# A nanobody against a DUF3297 family protein

This site posed a mixed chemical problem. A short helix, strand edges and several loops placed nonpolar side chains beside charged groups and exposed backbone, so a binder had to cover greasy surface without stranding polar atoms. The target was a DUF3297 family protein from Caulobacteraceae, possibly a single domain of it.

Target sequence: MADDLPDRLCTNPRSPYYDETLLQQGIGIRFRGEEKTNVDEYCVSEGWVKVAVGNKVDRKGNPMTIKLSGPVEPYLKPNE

Starting nanobody: QVQLQESGGGSVQAGGSLRLSCVASGSIYYINTMDWYRQAPGKQRELVAGILSRGRTKYGDFVKGRFTISRDNAKNTVYLQMDSLKPEDTAVYYCAAGVIYTLGRRERYWGHGTQVTVSS

Structure prediction before any mutation:
């Protein structure tokens, strides 16, 4: 169960990759071998993360992000 | 940060109905969960109902179909329709929200509560 993190996961409830039950657990992201904070979405198979850009939003009110390419390793965080 | 404002509490006779509202404001991040809790004097705070961002709901066992939680995405507002009210439903009702900022950061916020009084 805890080892079954999906290939792709997103914090935006409008995304098809949003999992409202899983997101009640803390998710850590190791990107290019190092802990990466501010990750809003990841995809392991395609090798990228999307990170938030400050507090900026698009015209629909979604947080603005930038996409960074590289190896991604998601994991469950204890007690978060 | 997120601020929660409850409204809709008041006094009603047994068998009556009330509709509580809770409006979230502040942070531009997404609210994952919104819940209602209640606490009567001398009792522990207990879950009444919860709703996730896509509408999945849960209810405390004592609700037994009398209450319905719903959510207005456009207004960042959660509602609790309370029907068939009983004197034992008398309590302060609190709104709570779970906010996800990033995949690794979650925060929970509480409102100040609204009084519901059901007289026999």
């Amino acid at each position: 169960m805890a080892d079954d993190l999906p290939d792709r996961l997103c914090t935006n409830p409008r995304s098809p990759y949003y999992d409202e039950t899983l997101l009640q657990q803390g998710i850590g992201i190791r990107f290019r071998g190092e802990e990466k904070t501010n990750v809003d979405e990841y995809c392991v198979s395609e090798g990228w993360v999307k990170v938030a850009v400050g507090n900026k939003v698009d015209r629909k009110g979604n947080p603005m992000t930038i996409k960074l390419s590289g190896p991604v390793e998601p994991y469950l965080k204890p007690n978060e | 940060q997120v601020q929660l404002q409850e409204s809709g509490g008041g006094s009603v006779q047994a068998g009556g109905s009330l509709r509580l509202s809770c409006v979230a404001s502040g942070s531009i991040y997404y609210i994952n969960t919104m819940d209602w809790y209640r606490q009567a004097p001398g009792k522990q705070r207990e879950l009444v109902a919860g709703i996730l961002s896509r509408g999945r709901t849960k209810y405390g066992d004592f609700v037994k179909g009398r209450f319905t939680i719903s959510r207005d995405n456009a207004k960042n507002t959660v509602y609790l329709q309370m029907d068939s009210l009983k004197p034992e439903d008398t309590a302060v009702y609190y709104c709570a929200a779970g906010v996800i900022y990033t995949l690794g950061r979650r925060e929970r916020y509480w409102g100040h509560g609204t009084q519901v009084t059901v007289s026999s």

All structures were computed, and every binding change reflects a prediction model's assessment of the interface rather than a measurement. Numbering runs sequentially along each chain, without an antibody scheme. Substitutions always refer to the binder, and each round was built on and compared with the best design so far.

## The helix and the strand edges

Round 1 included L52M in CDR2, and the binder was predicted to track the starting design closely. Leucine had rested against the target's E20, and the longer methionine also reached Q24. That extra reach along the helix brought no evident benefit, so leucine stayed.

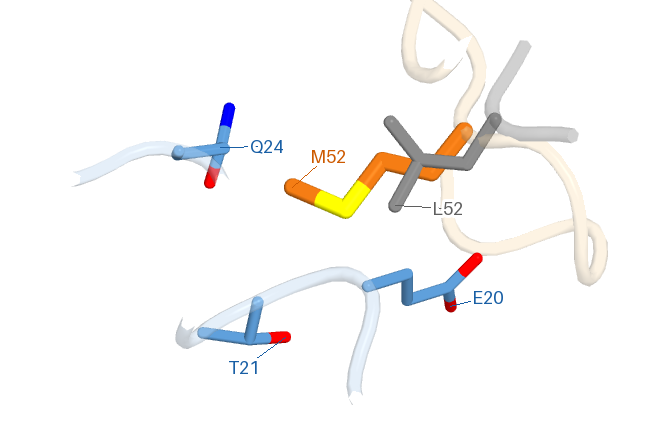
L52M beside target E20, T21 and Q24, with the old side chain gray, the new one orange and target residues blue, as in the other close-ups. Dashes in these pictures mark polar contacts in a single prediction; only those that persist from model to model count as bonds in the text.

Bearing N32M, T102S and G104P in round 2, the binder was predicted to bind more strongly, and all three were carried forward. In CDR1, position 32 exchanged a hydrogen bond to the target's Y18 for packing against L23 and Q24, a plausible fit for methionine. In CDR3, S102 still touched target N38, while proline, which lacks an amide hydrogen, gave up the backbone bond to target I27 and lay against T37 and K77. No substitution could be credited alone.

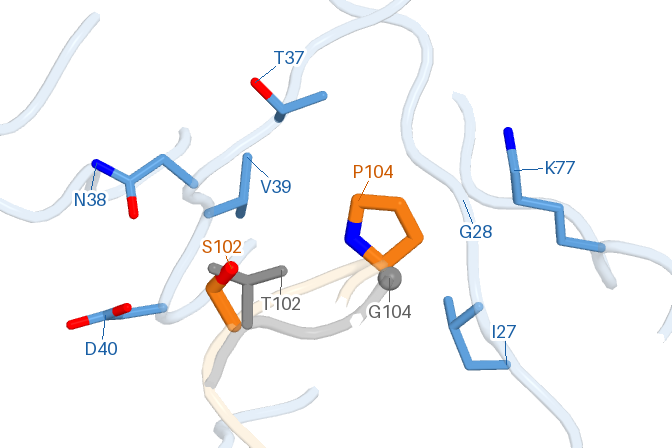
G104P and T102S near target I27, T37, N38 and K77.

In round 3, the model estimated that M32K with S102F greatly diminished binding. No reliable pose emerged. A charge replacing the methionine beside target L23, or a bulky ring replacing the serine beside target N38, could have been responsible. Both were discarded.

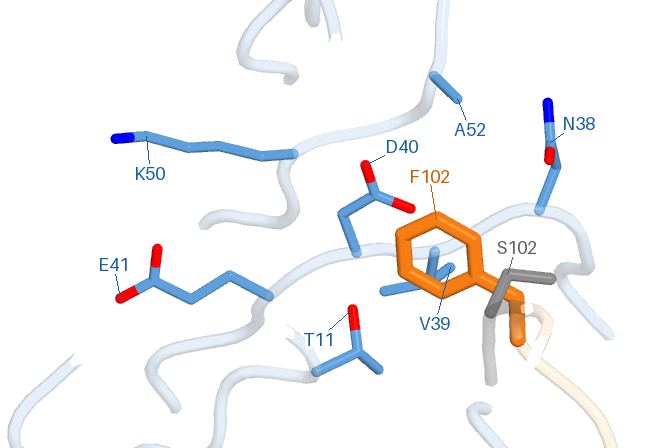
S102F laid onto the earlier design's pose, near target N38, V39 and D40.

In round 4, L103T in CDR3 appeared to leave the modelled binder far worse at binding, and it was dropped. Leucine had nestled among the target's T11, I27, I29, V39 and Y42 while its backbone paired with N38 and V39. The variant could not be placed confidently, suggesting that this version of the loop depended on leucine's nonpolar bulk.

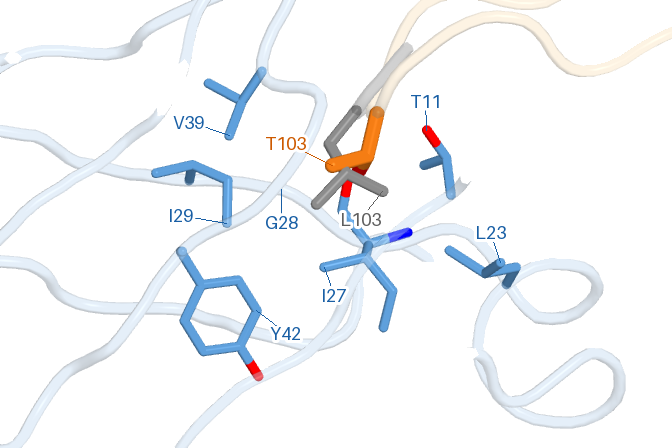
L103T among target T11, I27, I29, V39 and Y42.

## CDR1 and the target's N12 loop

When round 5 introduced Y30N in CDR1, the prediction was looser binding. Tyrosine had covered the target's T11, N12, P13 and P63 and hydrogen-bonded to N12. Asparagine, probably too small to span that surface, held no lasting contact. The binder's Y29 picked up a bond to target N12, but the substitution was rejected.

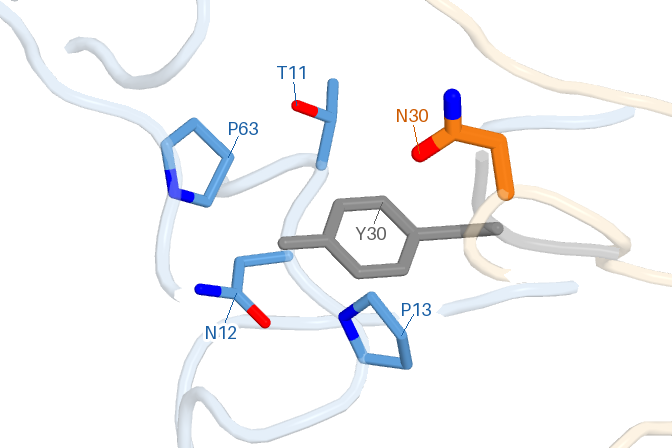
Y30N facing target T11, N12, P13 and P63.

With Y30T, S53N and S102K included in round 6, the binder was expected to underperform the best design so far, and none was kept. T30 retained only target P13, and N53 in CDR2 kept its backbone bond to target E20 but lost serine's other bond there. K102 gained packing and a salt bridge with target D40. An attractive charge pair thus did not rescue the combination, though its own worth remained unknown.

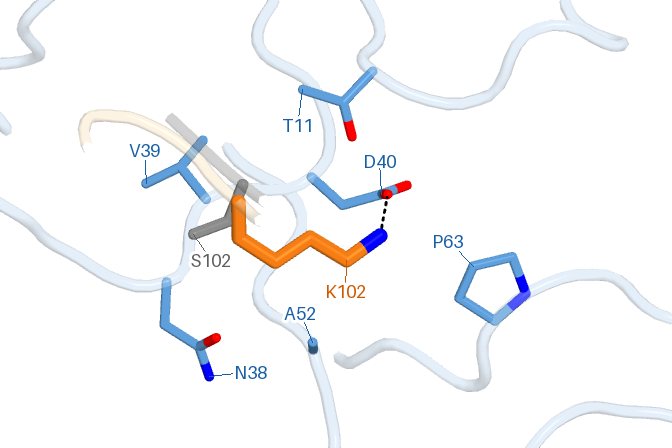
S102K near target N38, V39, D40 and A52.

Bearing Y30R in round 7, the binder was predicted to bind less strongly, so tyrosine remained. Arginine hydrogen-bonded to the target's T11, touched N12 and P63, and formed a salt bridge with D40, but lost P13 and the hydrogen bond to N12. A flexible charged chain was apparently a poor replacement for a flat ring against prolines.

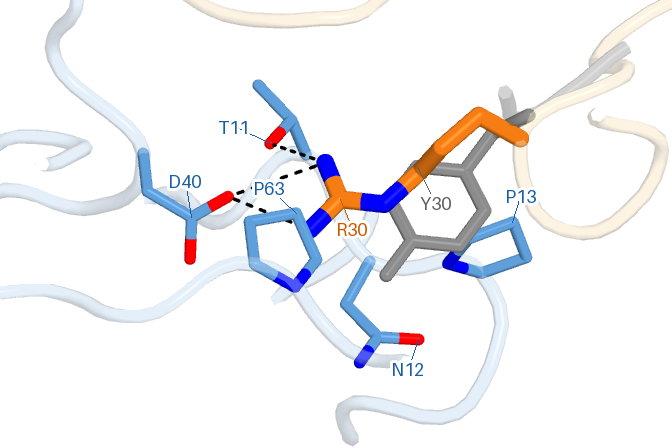
Y30R near target T11, N12, P13, D40 and P63.

## CDR3 and CDR2 across the site

For round 8, the model estimated that I100A in CDR3 diminished binding, and it was set aside. Isoleucine had leaned on the target's T11, and the alanine variant had no dependable pose. Such modest contact hardly explained the loss, so isoleucine may also have supported the loop's shape.

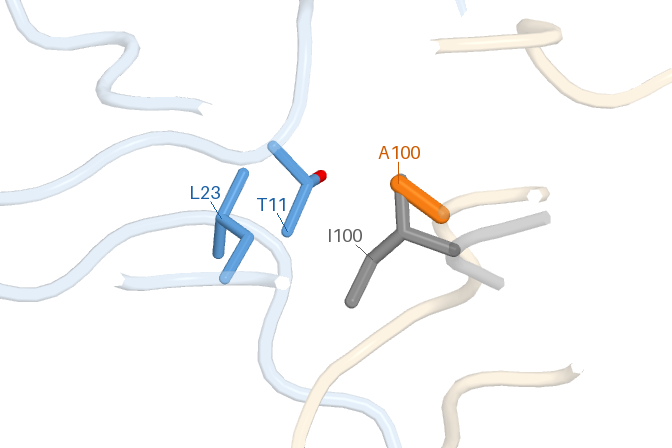
I100A beside target T11 and L23.

In round 9, P104S appeared to leave the modelled binder better at binding, and it was adopted. Serine gave up proline's packing against target T37 and K77 and hydrogen-bonded to the backbone of I27, suggesting that this strand edge preferred a polar partner. CDR1 also recovered contacts with target N55, V57 and N62, although the binder's L103 lost its packing on target I27 and I29.

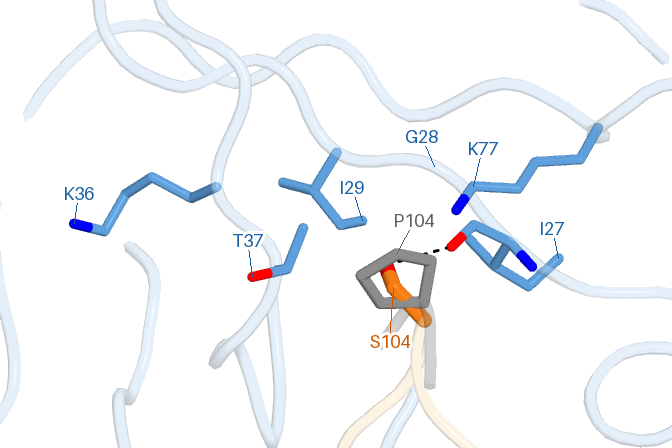
P104S near target I27, T37 and K77.

Introducing R54G in CDR2 in round 10 gave looser predicted binding, and arginine was retained. It had lain against the target's Y18 and hydrogen-bonded to the backbone of P13 and S15. Glycine offered only a backbone bond to target E20. Arginine's long stem and hydrogen-donating tip probably suited this mix of aromatic ring and exposed carbonyls.

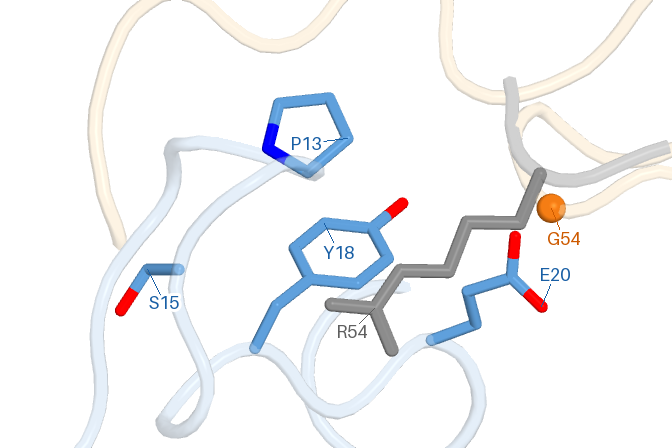
R54G near target P13, S15, Y18 and E20.

With S53A and L103T included in round 11, the binder was predicted to outbind the best design so far, and both were kept. A53 stayed against target P13 but shed serine's bonds to Y18 and E20. T103 packed against target L9, L23, I27 and V39, preserved backbone pairing with I27 and V39, and added a hydrogen bond to the I27 backbone.

The same threonine had fared very badly in round 4, beside P104. Serine at 104 may have allowed the backbone arrangement it needed, but S53A arrived with it, so the cause was not isolated.

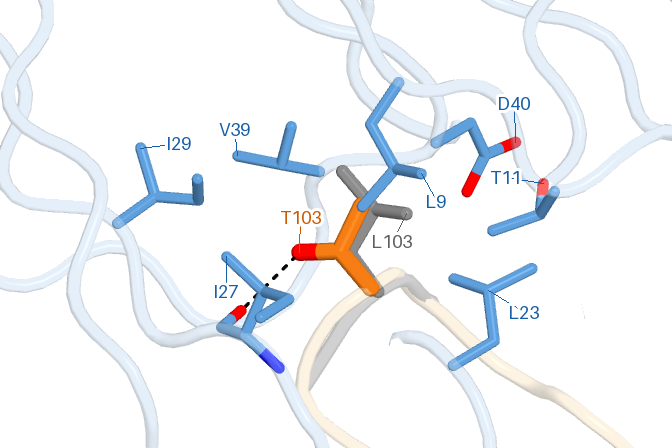
L103T among target L9, L23, I27 and V39.

Bearing I100S and R106D in CDR3 in round 12, the binder was predicted to bind far less strongly, with no trustworthy pose, and both were dropped. I100 had packed against target T11 and L23, while R106 had bonded to the backbone of target Q24 and Q25. Serine offers little nonpolar surface, and aspartate cannot donate hydrogen bonds to carbonyls, so either could have hurt.

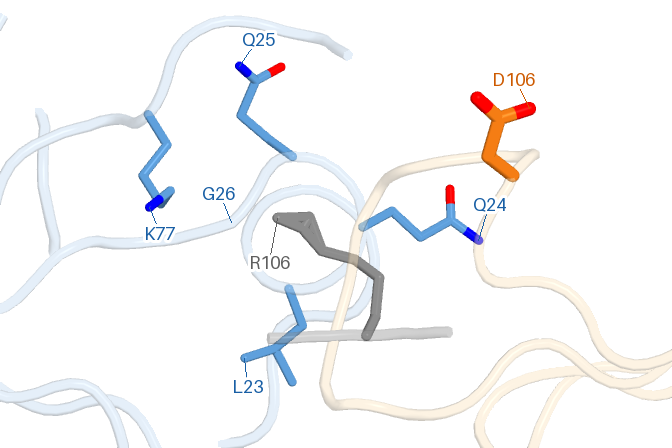
R106D laid onto the earlier design's pose, near target Q24 and Q25.

## The target's loops and helix face

In round 13, the model estimated that Y30K with R54L diminished binding, and neither was kept. K30 bonded to target T11 and touched P63 but abandoned N12, P13 and N62. L54 still covered target Y18 but could not supply arginine's bonds to the loop backbone. Both losses echoed earlier rounds, though their shares could not be separated.

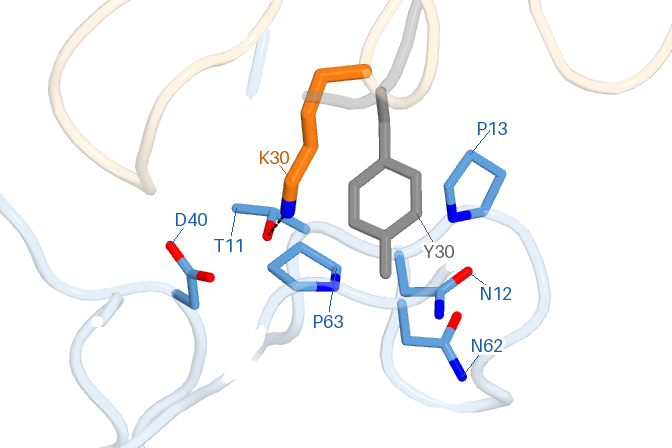
Y30K near target T11, N12, P13, N62 and P63.

In round 14, R105Y in CDR3 appeared to leave the modelled binder no better or worse at binding, so arginine stayed. It had touched the target's T37, whereas tyrosine found no consistent partner. The binder's S104 gained a bond to that residue's backbone, perhaps compensating.

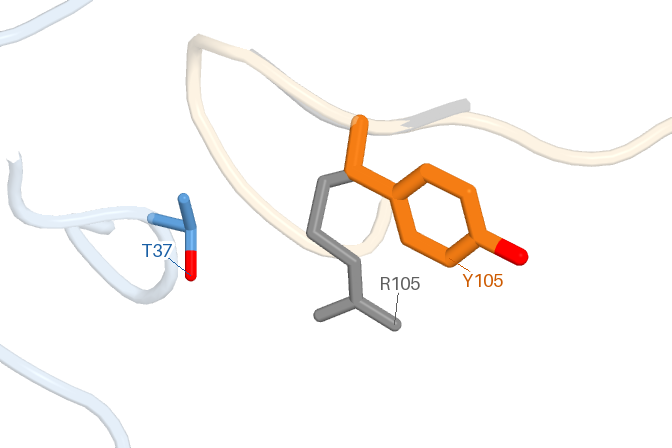
R105Y beside target T37.

When round 15 introduced L52G, the prediction was tighter binding, and it was carried forward. Glycine only grazed the target's E20, where leucine had packed, but the binder's A53 gained a backbone bond to E20 and its M32 regained target L23. Since methionine at 52 had made little difference, removing the side chain may have let these neighbors settle against the helix.

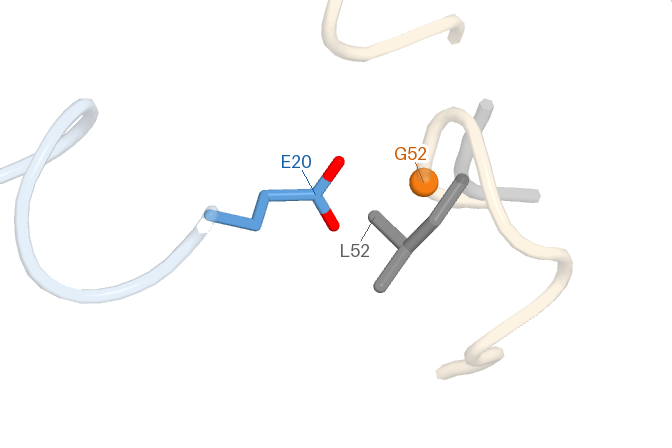
L52G beside target E20.

With M32Y included in round 16, the binder was expected to underperform the best design so far, and methionine was retained. Tyrosine kept the contacts with target E20 and Q24 but lost L23, and the binder's Y30 and T103 lost some packing too. A rigid ring probably fitted this helix face less well than a pliable chain.

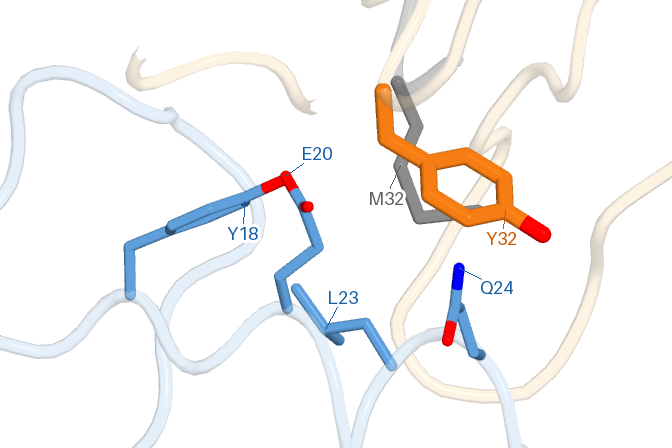
M32Y near target E20, L23 and Q24.

Bearing R105K in round 17, the binder was predicted to bind with about the same strength, and it was not adopted. Arginine's hydrogen bond to the backbone of target T37 disappeared, and lysine made no persistent contact. As with tyrosine, the side chain here seemed to matter little.

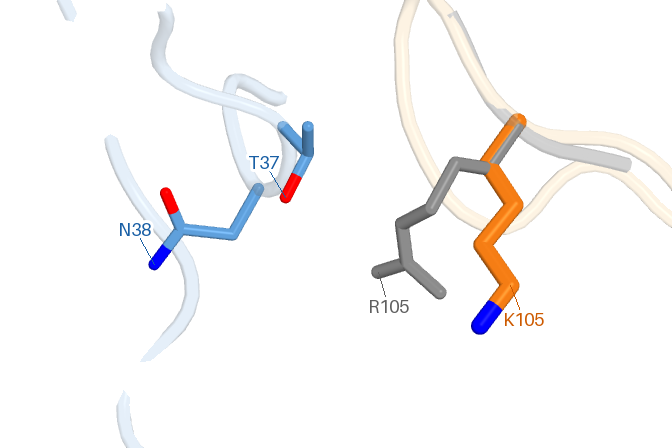
R105K near target T37 and N38.

## What this target wants from a binder

The best design overall came from round 15 and differed from the start by N32M, L52G, S53A, T102S, L103T and G104S. It had a confidently modelled interface and far better predicted binding than the starting nanobody.

Final sequence: QVQLQESGGGSVQAGGSLRLSCVASGSIYYIMTMDWYRQAPGKQRELVAGIGARGRTKYGDFVKGRFTISRDNAKNTVYLQMDSLKPEDTAVYYCAAGVIYSTSRRERYWGHGTQVTVSS

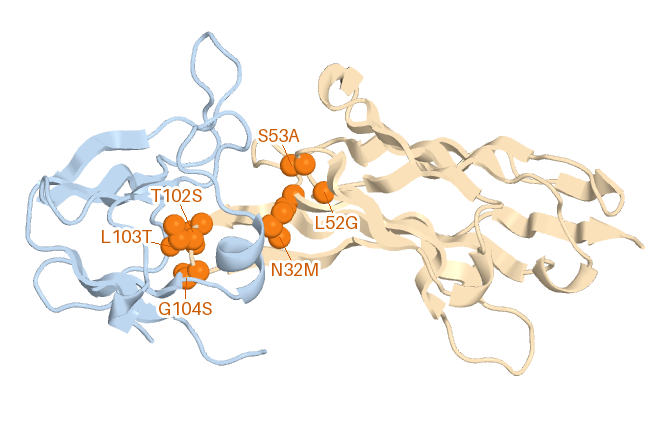
The final complex, with the target pale blue, the binder pale orange and side chains that differ from the start as orange spheres.

The predictions favored a CDR3 whose backbone paired with the target's I27 and V39, with threonine at 103 and serine at 104, supported by nonpolar I100 against target T11 and L23. They also favored aromatic Y30 across the target's N12, P13 and P63, flexible M32 on the helix, and R54 reaching over target Y18 to the loop backbone. Glycine was preferred at 52, and position 105 was tolerant. A53, S102 and R106 belonged to the favored interface but were never tested alone.

The predictions argued against shrinking I100 or R54, placing a ring at 32, or trading Y30 for a small polar or charged residue, even one forming a salt bridge. They also disfavored proline at 104 relative to serine, especially beside threonine at 103, a reminder to judge each side chain together with its neighbors.